# Reading mutations in a minibinder against a DUF7674 protein

Target, a DUF7674 domain-containing protein from Bacillota: MSKKSEEFFRIMLDFLPSAEDEYRESIEYYGEVLETIIIERVFMPKIIKLLSEEKNINLLESIFKYFEEVSTDKDVHLKSIFSTTVLEVLGNDRLILGTAQKYMGTKTIRLQIEADRALGRI

Starting binder, a minibinder of 69 residues: DEDDEDDEDERERFALAVLDLLAKKIDEFEKFIDSKEESGDESEDVEKMIEFFQEEIEEFAELAEELLQ

This is the structural model for those sequences.
Amino acid sequence: MSKKSEEFFRIMLDFLPSAEDEYRESIEYYGEVLETIIIERVFMPKIIKLLSEEKNINLLESIFKYFEEVSTDKDVHLKSIFSTTVLEVLGNDRLILGTAQKYMGTKTIRLQIEADRALGRI
Amino acid sequence: DEDDEDDEDERERFALAVLDLLAKKIDEFEKFIDSKEESGDESEDVEKMIEFFQEEIEEFAELAEELLQ
């Protein structure tokens, strides 16, 4: 796992402390970090819940401010993980995507549009 | 300020990174499904998870091909 990926997971766990038990159990079982599985099956359900409820606005703003930092990173490896996991999941539901776009910065919106066009969604 | 060639190089690097990531997604998903089968976790969603994953992989493979054209 790269240094950028390690930082991404540390920051996401700080935002989503309820995910820590699932994260630790996954590593204990597999002996490694299954990065795409953790993002799509542990982190994203919690982010989608935050978006659907919009009760914790400050947390959503903080998360998407960090997503903008990821979207502007020149390291394409982290951006490709982010685009093919986080943004792919957000694009699966028009209502969730519409809500998420209220918090997205300009670079994140651009990456989302590129992913959605390639997937035939727009 | 860099010119348009830097943008084209970045798109190619991104496309190649997406291809590497697809291989990673396949490997990780296989491990995940194997663990569900080994534990005897018979949640009825395993077949649906496989179907959604296959669609996702096909769509991102098409993306990588378009970016590399």
């Amino acid at each position: 796992m790269s240094k950028k990926s390690e930082e991404f997971f540390r920051i996401m766990l700080d935002f989503l402390p309820s995910a820590e038990d699932e994260y630790r159990e996954s590593i204990e079982y597999y002996g490694e970090v299954l990065e795409t599985i953790i993002i799509e099956r542990v982190f994203m359900p919690k982010i989608i819940k935050l978006l659907s409820e919009e009760k914790n606005i400050n947390l959503l703003e903080s998360i998407f401010k960090y997503f903008e930092e990821v979207s502007t990173d020149k390291d394409v490896h982290l951006k490709s993980i982010f685009s093919t996991t986080v943004l792919e999941v957000l694009g699966n539901d028009r209502l969730i995507l519409g809500t998420a776009q209220k918090y997205m910065g300009t670079k994140t919106i651009r990456l989302q549009i590129e992913a959605d066009r390639a997937l035939g969604r727009i | 300020d860099e010119d348009d060639e830097d943008d084209e190089d970045e798109r190619e690097r991104f496309a190649l990174a997406v291809l590497d990531l697809l291989a990673k997604k396949i490997d990780e998903f296989e491990k995940f499904i194997d663990s569900k089968e080994e534990s005897g976790d018979e949640s009825e969603d395993v077949e649906k998870m496989i179907e959604f994953f296959q669609e996702e992989i096909e769509e991102f493979a098409e993306l990588a091909e378009e970016l590399l054209q």

The site is largely helical. One end includes the target's Y29, Y30, the E32–L34 loop, E35, T36, I37, E40 and R41. The rest runs from V76 through S80, S83, T84 and E88 to A115, A118 and L119. The binder's first helix lies along the site, and its second reaches the region around target E88 and L119.

All structures and binding outcomes here are computed, not measured. Mutations always refer to the binder, and each design is compared with the running best, initially the starting binder.

## 1. K25S

What happens when a lysine in the first helix becomes serine?

Prediction: Binding is much weaker in the model, and the starting binder stays. Binder K25 rests against target T36, forms a salt bridge with E40 and hydrogen-bonds to the backbone of T84. The mutant cannot be placed with confidence. Serine is short and uncharged, so it probably cannot link these separate parts of the site.

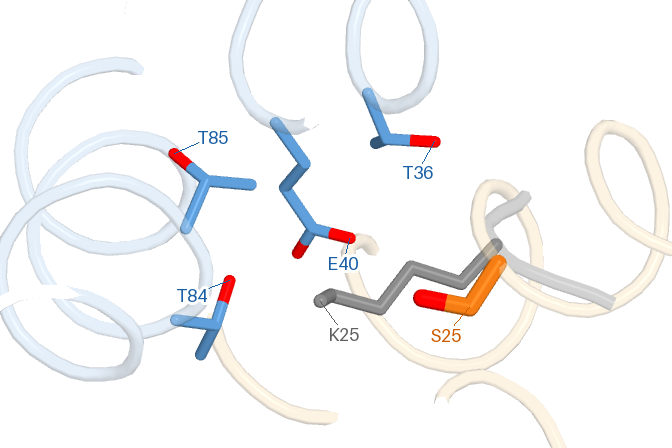
K25S laid onto the earlier pose near target T36, E40 and T84, with the old side chain gray, the new one orange and target residues blue. In every panel, a dashed line is a polar contact in that particular model; the description keeps to bonds found in a majority of the models.

## 2. F32L + M49E

How does the binder fare with a smaller hydrophobic residue at 32 and an acid at 49?

Prediction: The modelled interface deteriorates sharply, and both mutations are dropped. Binder F32 lies against target I37 and R41, while M49 only grazes R41. No reliable pose emerges for the mutant. Losing the broad aromatic face is a plausible cause, but its effect cannot be separated from that of M49E.

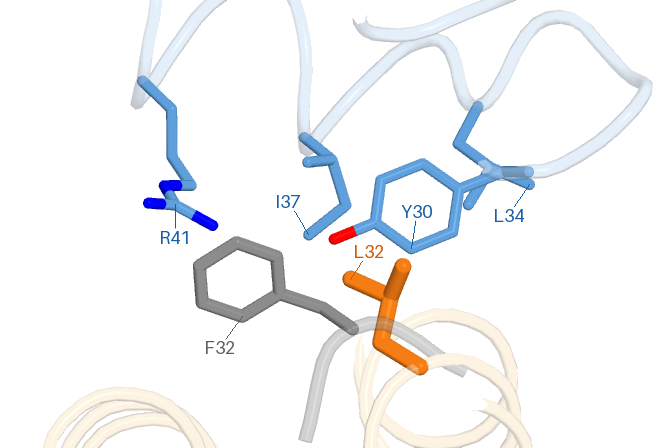
F32L with target Y30, L34, I37 and R41.

## 3. E56D

What follows from shortening an acidic side chain in the second helix?

Prediction: This design is predicted to bind far worse and is set aside. Binder E56 touches target E88 and sits near the like charges of E40 and E88. Aspartate keeps the charge, yet the model finds no dependable arrangement. Lost packing or aspartate's lower helix propensity may contribute, though the contacts do not explain so large a drop.

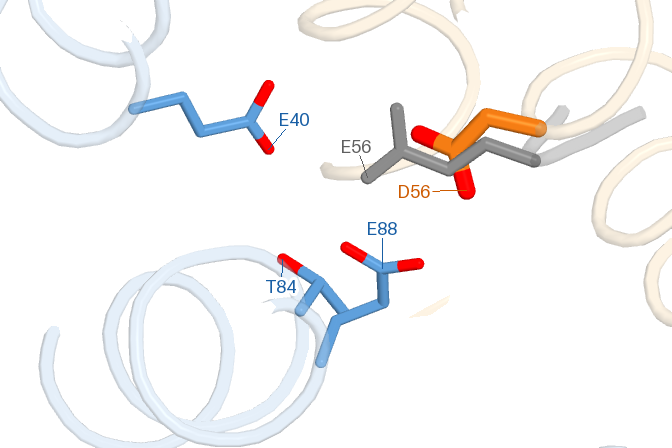
E56D laid onto the earlier pose, beside target E40, T84 and E88.

## 4. E28F

What does an aromatic ring do in place of this glutamate?

Prediction: The design is far inferior by the score, so E28 stays. Binder E28 nestles against target L34 and T36, hydrogen-bonding to the backbone of E35 and T36 and to the T36 side chain. A carboxylate suits such a cluster of donors. Phenylalanine cannot make these bonds, which may be why its pose is uncertain.

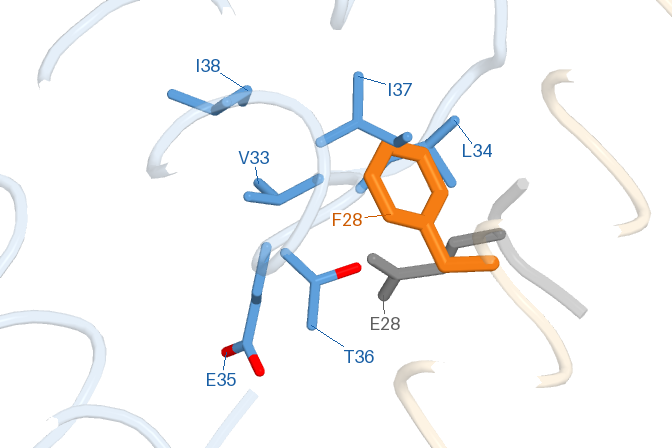
E28F laid onto the earlier pose, next to target L34, E35, T36 and I37.

## 5. V18L + F60W

What is the effect of enlarging a hydrophobic residue on each helix?

Prediction: The modelled interface improves greatly, and this becomes the running best. Binder F60 contacts target T84, E88 and L119. W60 spreads across S83, T84, A115, A118 and L119 and hydrogen-bonds to E88. Binder V18 rests on target T84, whereas L18 only brushes S80 and T84. Binder E28 also loses its packing against target T36.

Tryptophan looks like the main contributor, since its large ring can cover small side chains while its NH meets an acid. Neither mutation is tested alone, however, and both carry forward.

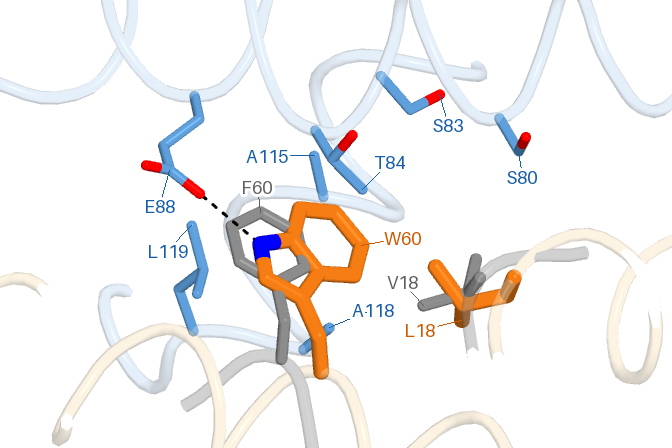
V18L + F60W with target S80, S83, T84, E88, A115, A118 and L119.

## 6. E28D

How does a shorter acid perform at position 28?

Prediction: Predicted binding is weaker, and the running best stands. Binder D28 keeps the contact with target L34 and the hydrogen bonds to E35 and T36. Nearby, binder K24 loses its salt bridge to target E35, while binder K31 gains packing on target E32 and binder S35 a hydrogen bond to target Y29. Reaching the same partners with a shorter side chain may shift the helix unfavorably.

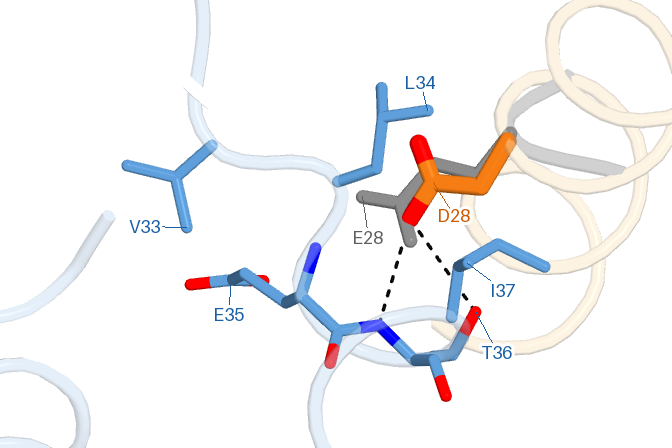
E28D beside target L34, E35 and T36.

## 7. E62K

What comes of reversing a charge on the second helix?

Prediction: The design is about level by the score and is not adopted. Neither E62 nor K62 makes a lasting contact with the target, which probably explains why either charge is tolerated.

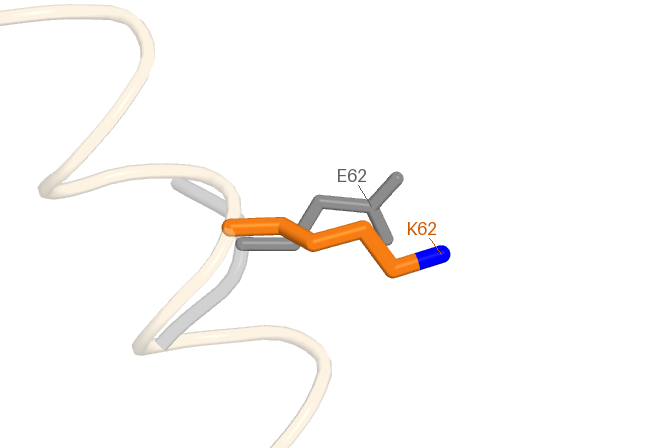
E62K, with no target residue close enough to be drawn.

## 8. L18M + E28G

What happens with methionine at 18 and glycine at 28?

Prediction: The pair is predicted to bind much worse and is discarded. Binder L18 has only glancing contact with target S80 and T84, while E28 holds the hydrogen bonds to target E35 and T36. The mutant has no trustworthy pose. Glycine removes those bonds and tends to loosen helices, making it the likelier cause, although L18M may contribute.

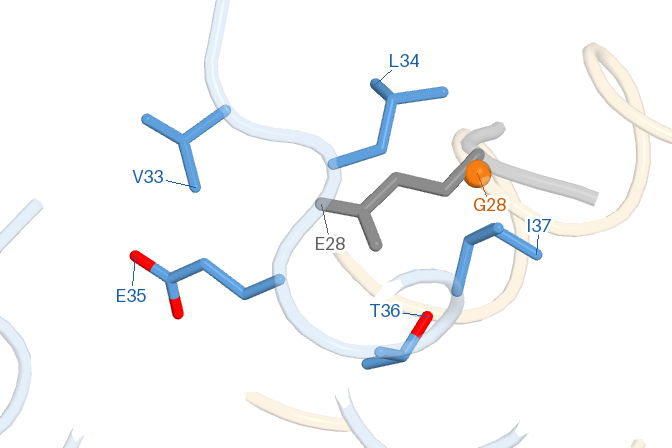
E28G laid onto the earlier pose, near target L34, E35 and T36.

## 9. L21A

What does trimming an interface leucine to alanine do?

Prediction: Predicted binding is stronger, making this the running best. Binder L21 touches target S80, I81 and T84, and A21 retains S80 and I81. The neighboring lysines gain packing: binder K24 against target T36 and I81, and binder K25 against target T84. The smaller residue seems to make room for them to settle onto the surface.

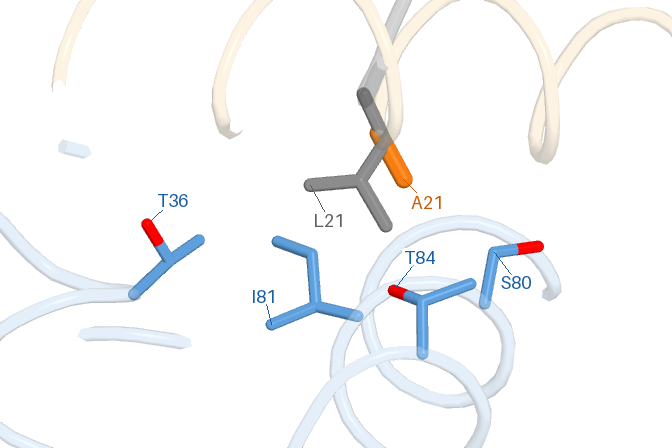
L21A with target T36, S80, I81 and T84.

## 10. K24R + K25L

How does the binder respond when those lysines become arginine and leucine?

Prediction: The modelled interface deteriorates severely, and both lysines stay. Besides their packing, binder K24 pairs with target E35, and binder K25 pairs with target E40 and E88 and bonds to the T84 backbone. The model cannot settle on a pose for the mutant. Arginine keeps a positive charge, but leucine offers neither charge nor a side-chain donor. That fits the K25S result, without clearing K24R.

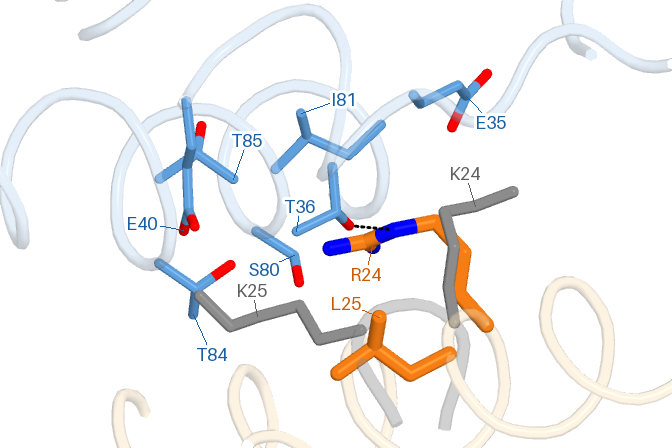
K24R + K25L among target E35, T36, E40, I81 and T84.

## 11. A21H + K31L

What results from histidine at 21 together with leucine at 31?

Prediction: This design is far inferior by the score and goes no further. Unlike A21, binder H21 touches target H77 and bonds to its backbone, keeping I81 but losing S80. Binder K24 loses its own contact with target I81. Binder L31 keeps target L34 and adds Y30, but gives up the salt bridge K31 makes with target E32. Renewed crowding at 21, the missing charge pair, or both could be responsible.

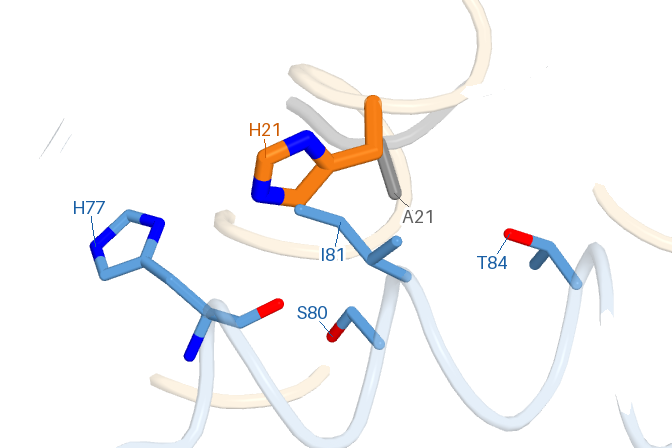
A21H with target H77, S80, I81 and T84.

## 12. E28R + W60F

What if position 28 turns positive and position 60 returns to phenylalanine?

Prediction: Predicted binding is far weaker, and the running best is unchanged. The binder adopts a different pose. Its R28 leaves target L34–T36 for E88 and L119, pairing with E88 but approaching the like charge of R121. Its F60 lands on target L34 and I37, away from the patch W60 covers. Since F60 is compatible with the starting pose, the loss of E28's hydrogen bonds is the likelier trigger, though the pair leaves this unproven.

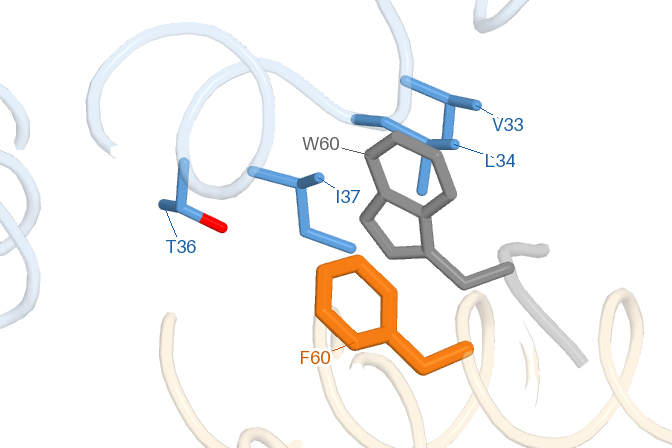
W60F near target L34, T36 and I37, with the old binder laid onto the new pose.

## 13. E59K + W60N

How do lysine and asparagine fare at these adjacent positions?

Prediction: The modelled interface deteriorates markedly, so neither is kept. Binder E59 leans on target L119, whereas K59 only skims A118 and L119. Binder N60 still bonds to target E88 and touches L119, but no longer covers S83, T84, A115 or A118. Contacts shift elsewhere too: binder A17 and L18 engage target S80, and binder E44 loses its salt bridge to target R41. The hydrogen bond alone seems a poor substitute for the ring, although E59K may share the blame.

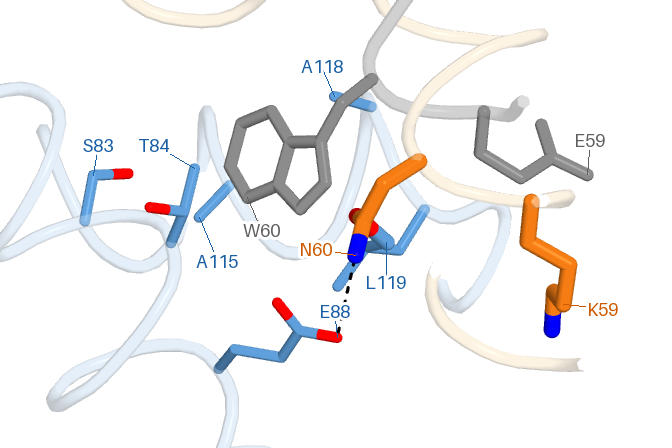
E59K + W60N with target S83, T84, E88, A115, A118 and L119.

## 14. F14W

What does a larger aromatic residue do at position 14?

Prediction: The design is predicted to bind better and becomes the running best. In the preceding best, binder F14 makes only faint contact with target V76 and S80. W14 lies against both, extends to K79, S83, L111 and E114, and hydrogen-bonds to E114. Binder A17 gains a backbone hydrogen bond to target S80 while losing H77, and binder L63 reaches target E114. The indole appears to fill underused space and supply a donor to the acid at its edge.

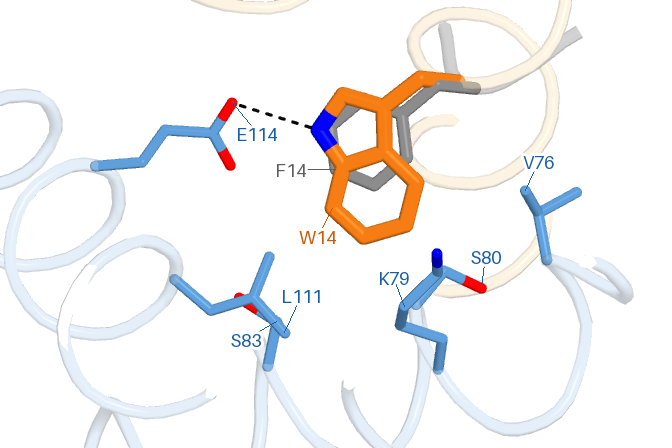
F14W among target V76, K79, S80, S83, L111 and E114.

## 15. E44D

What happens when an acid in the binder's loop is shortened?

Prediction: Predicted binding is essentially unchanged, and E44 is retained. Binder E44 forms a salt bridge with target R41, while D44 has no consistent partner. Binder S35 also loses its hydrogen bond to target Y29, and binder K36 no longer sits near the like charge of target R41. These changes may offset one another, or the loop's salt bridge may simply be worth little.

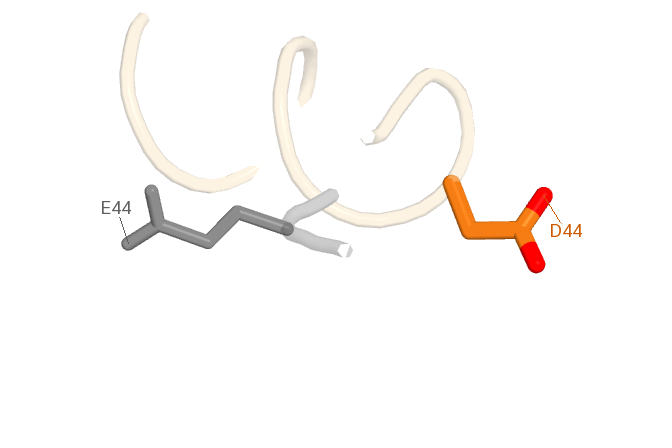
E44D with the old binder laid onto the new pose and no target residue close enough to be drawn.

## 16. E28I

How does a branched hydrophobic residue behave at position 28?

Prediction: The design is inferior by the score, and the running best holds. The pose changes, with binder I28 lying against target E88 and L119 instead of L34 and T36. Isoleucine cannot reproduce glutamate's hydrogen bonds to target E35 and T36, which suggests that they help fix the binder's orientation.

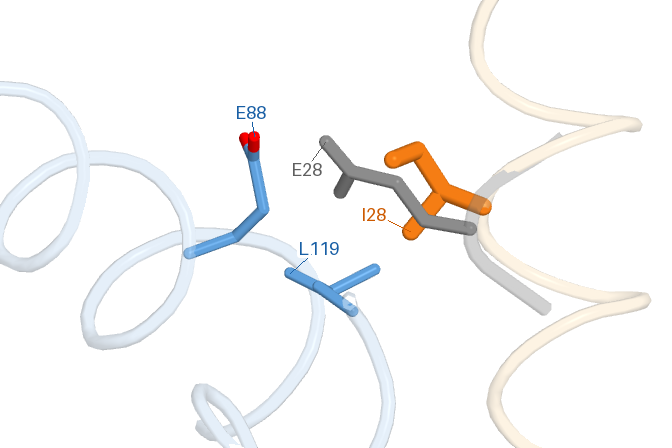
E28I near target E88 and L119, with the old binder laid onto the new pose.

## The overall best

The best design is number 14, carrying F14W + V18L + L21A + F60W. It is predicted to bind far better than the starting binder, and its interface is modelled with confidence.

Final sequence: DEDDEDDEDERERWALALLDALAKKIDEFEKFIDSKEESGDESEDVEKMIEFFQEEIEEWAELAEELLQ

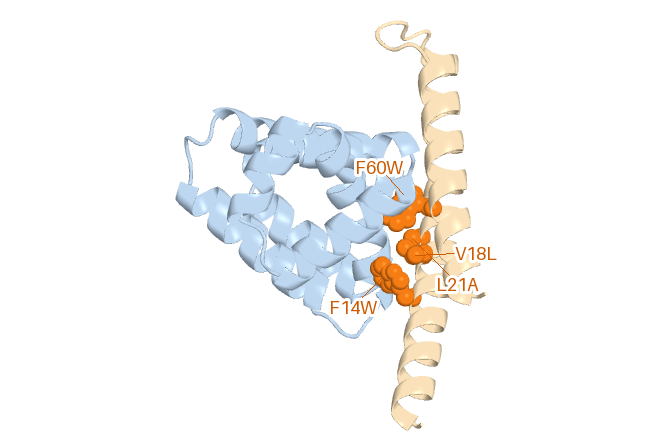
The whole final complex, with the target pale blue, the binder pale orange and side chains that differ from the start shown as orange spheres.

## What this target wants

The predictions favor tryptophan at binder positions 14 and 60, each covering a broad patch and bonding to an acid, target E114 and E88 respectively. The evidence is direct for W14, while W60 arrives together with L18. At binder position 21 they favor a small residue, alanine, which appears to leave room for its neighbors.

They also favor long polar side chains along the binder's first helix: E28 for the target's E35–T36 backbone, K25 for target E40, E88 and the T84 backbone, and probably K24 for target E35. Binder K31 and F32 seem worth keeping, though both are changed only in pairs. Binder position 56 prefers glutamate to aspartate, while the changes tried at 44 and 62 make little difference.

The predictions argue against replacing binder E28, even with another acid, against stripping the charge and reach from K25, and, less directly, against bulk at 21 or a small residue at 60.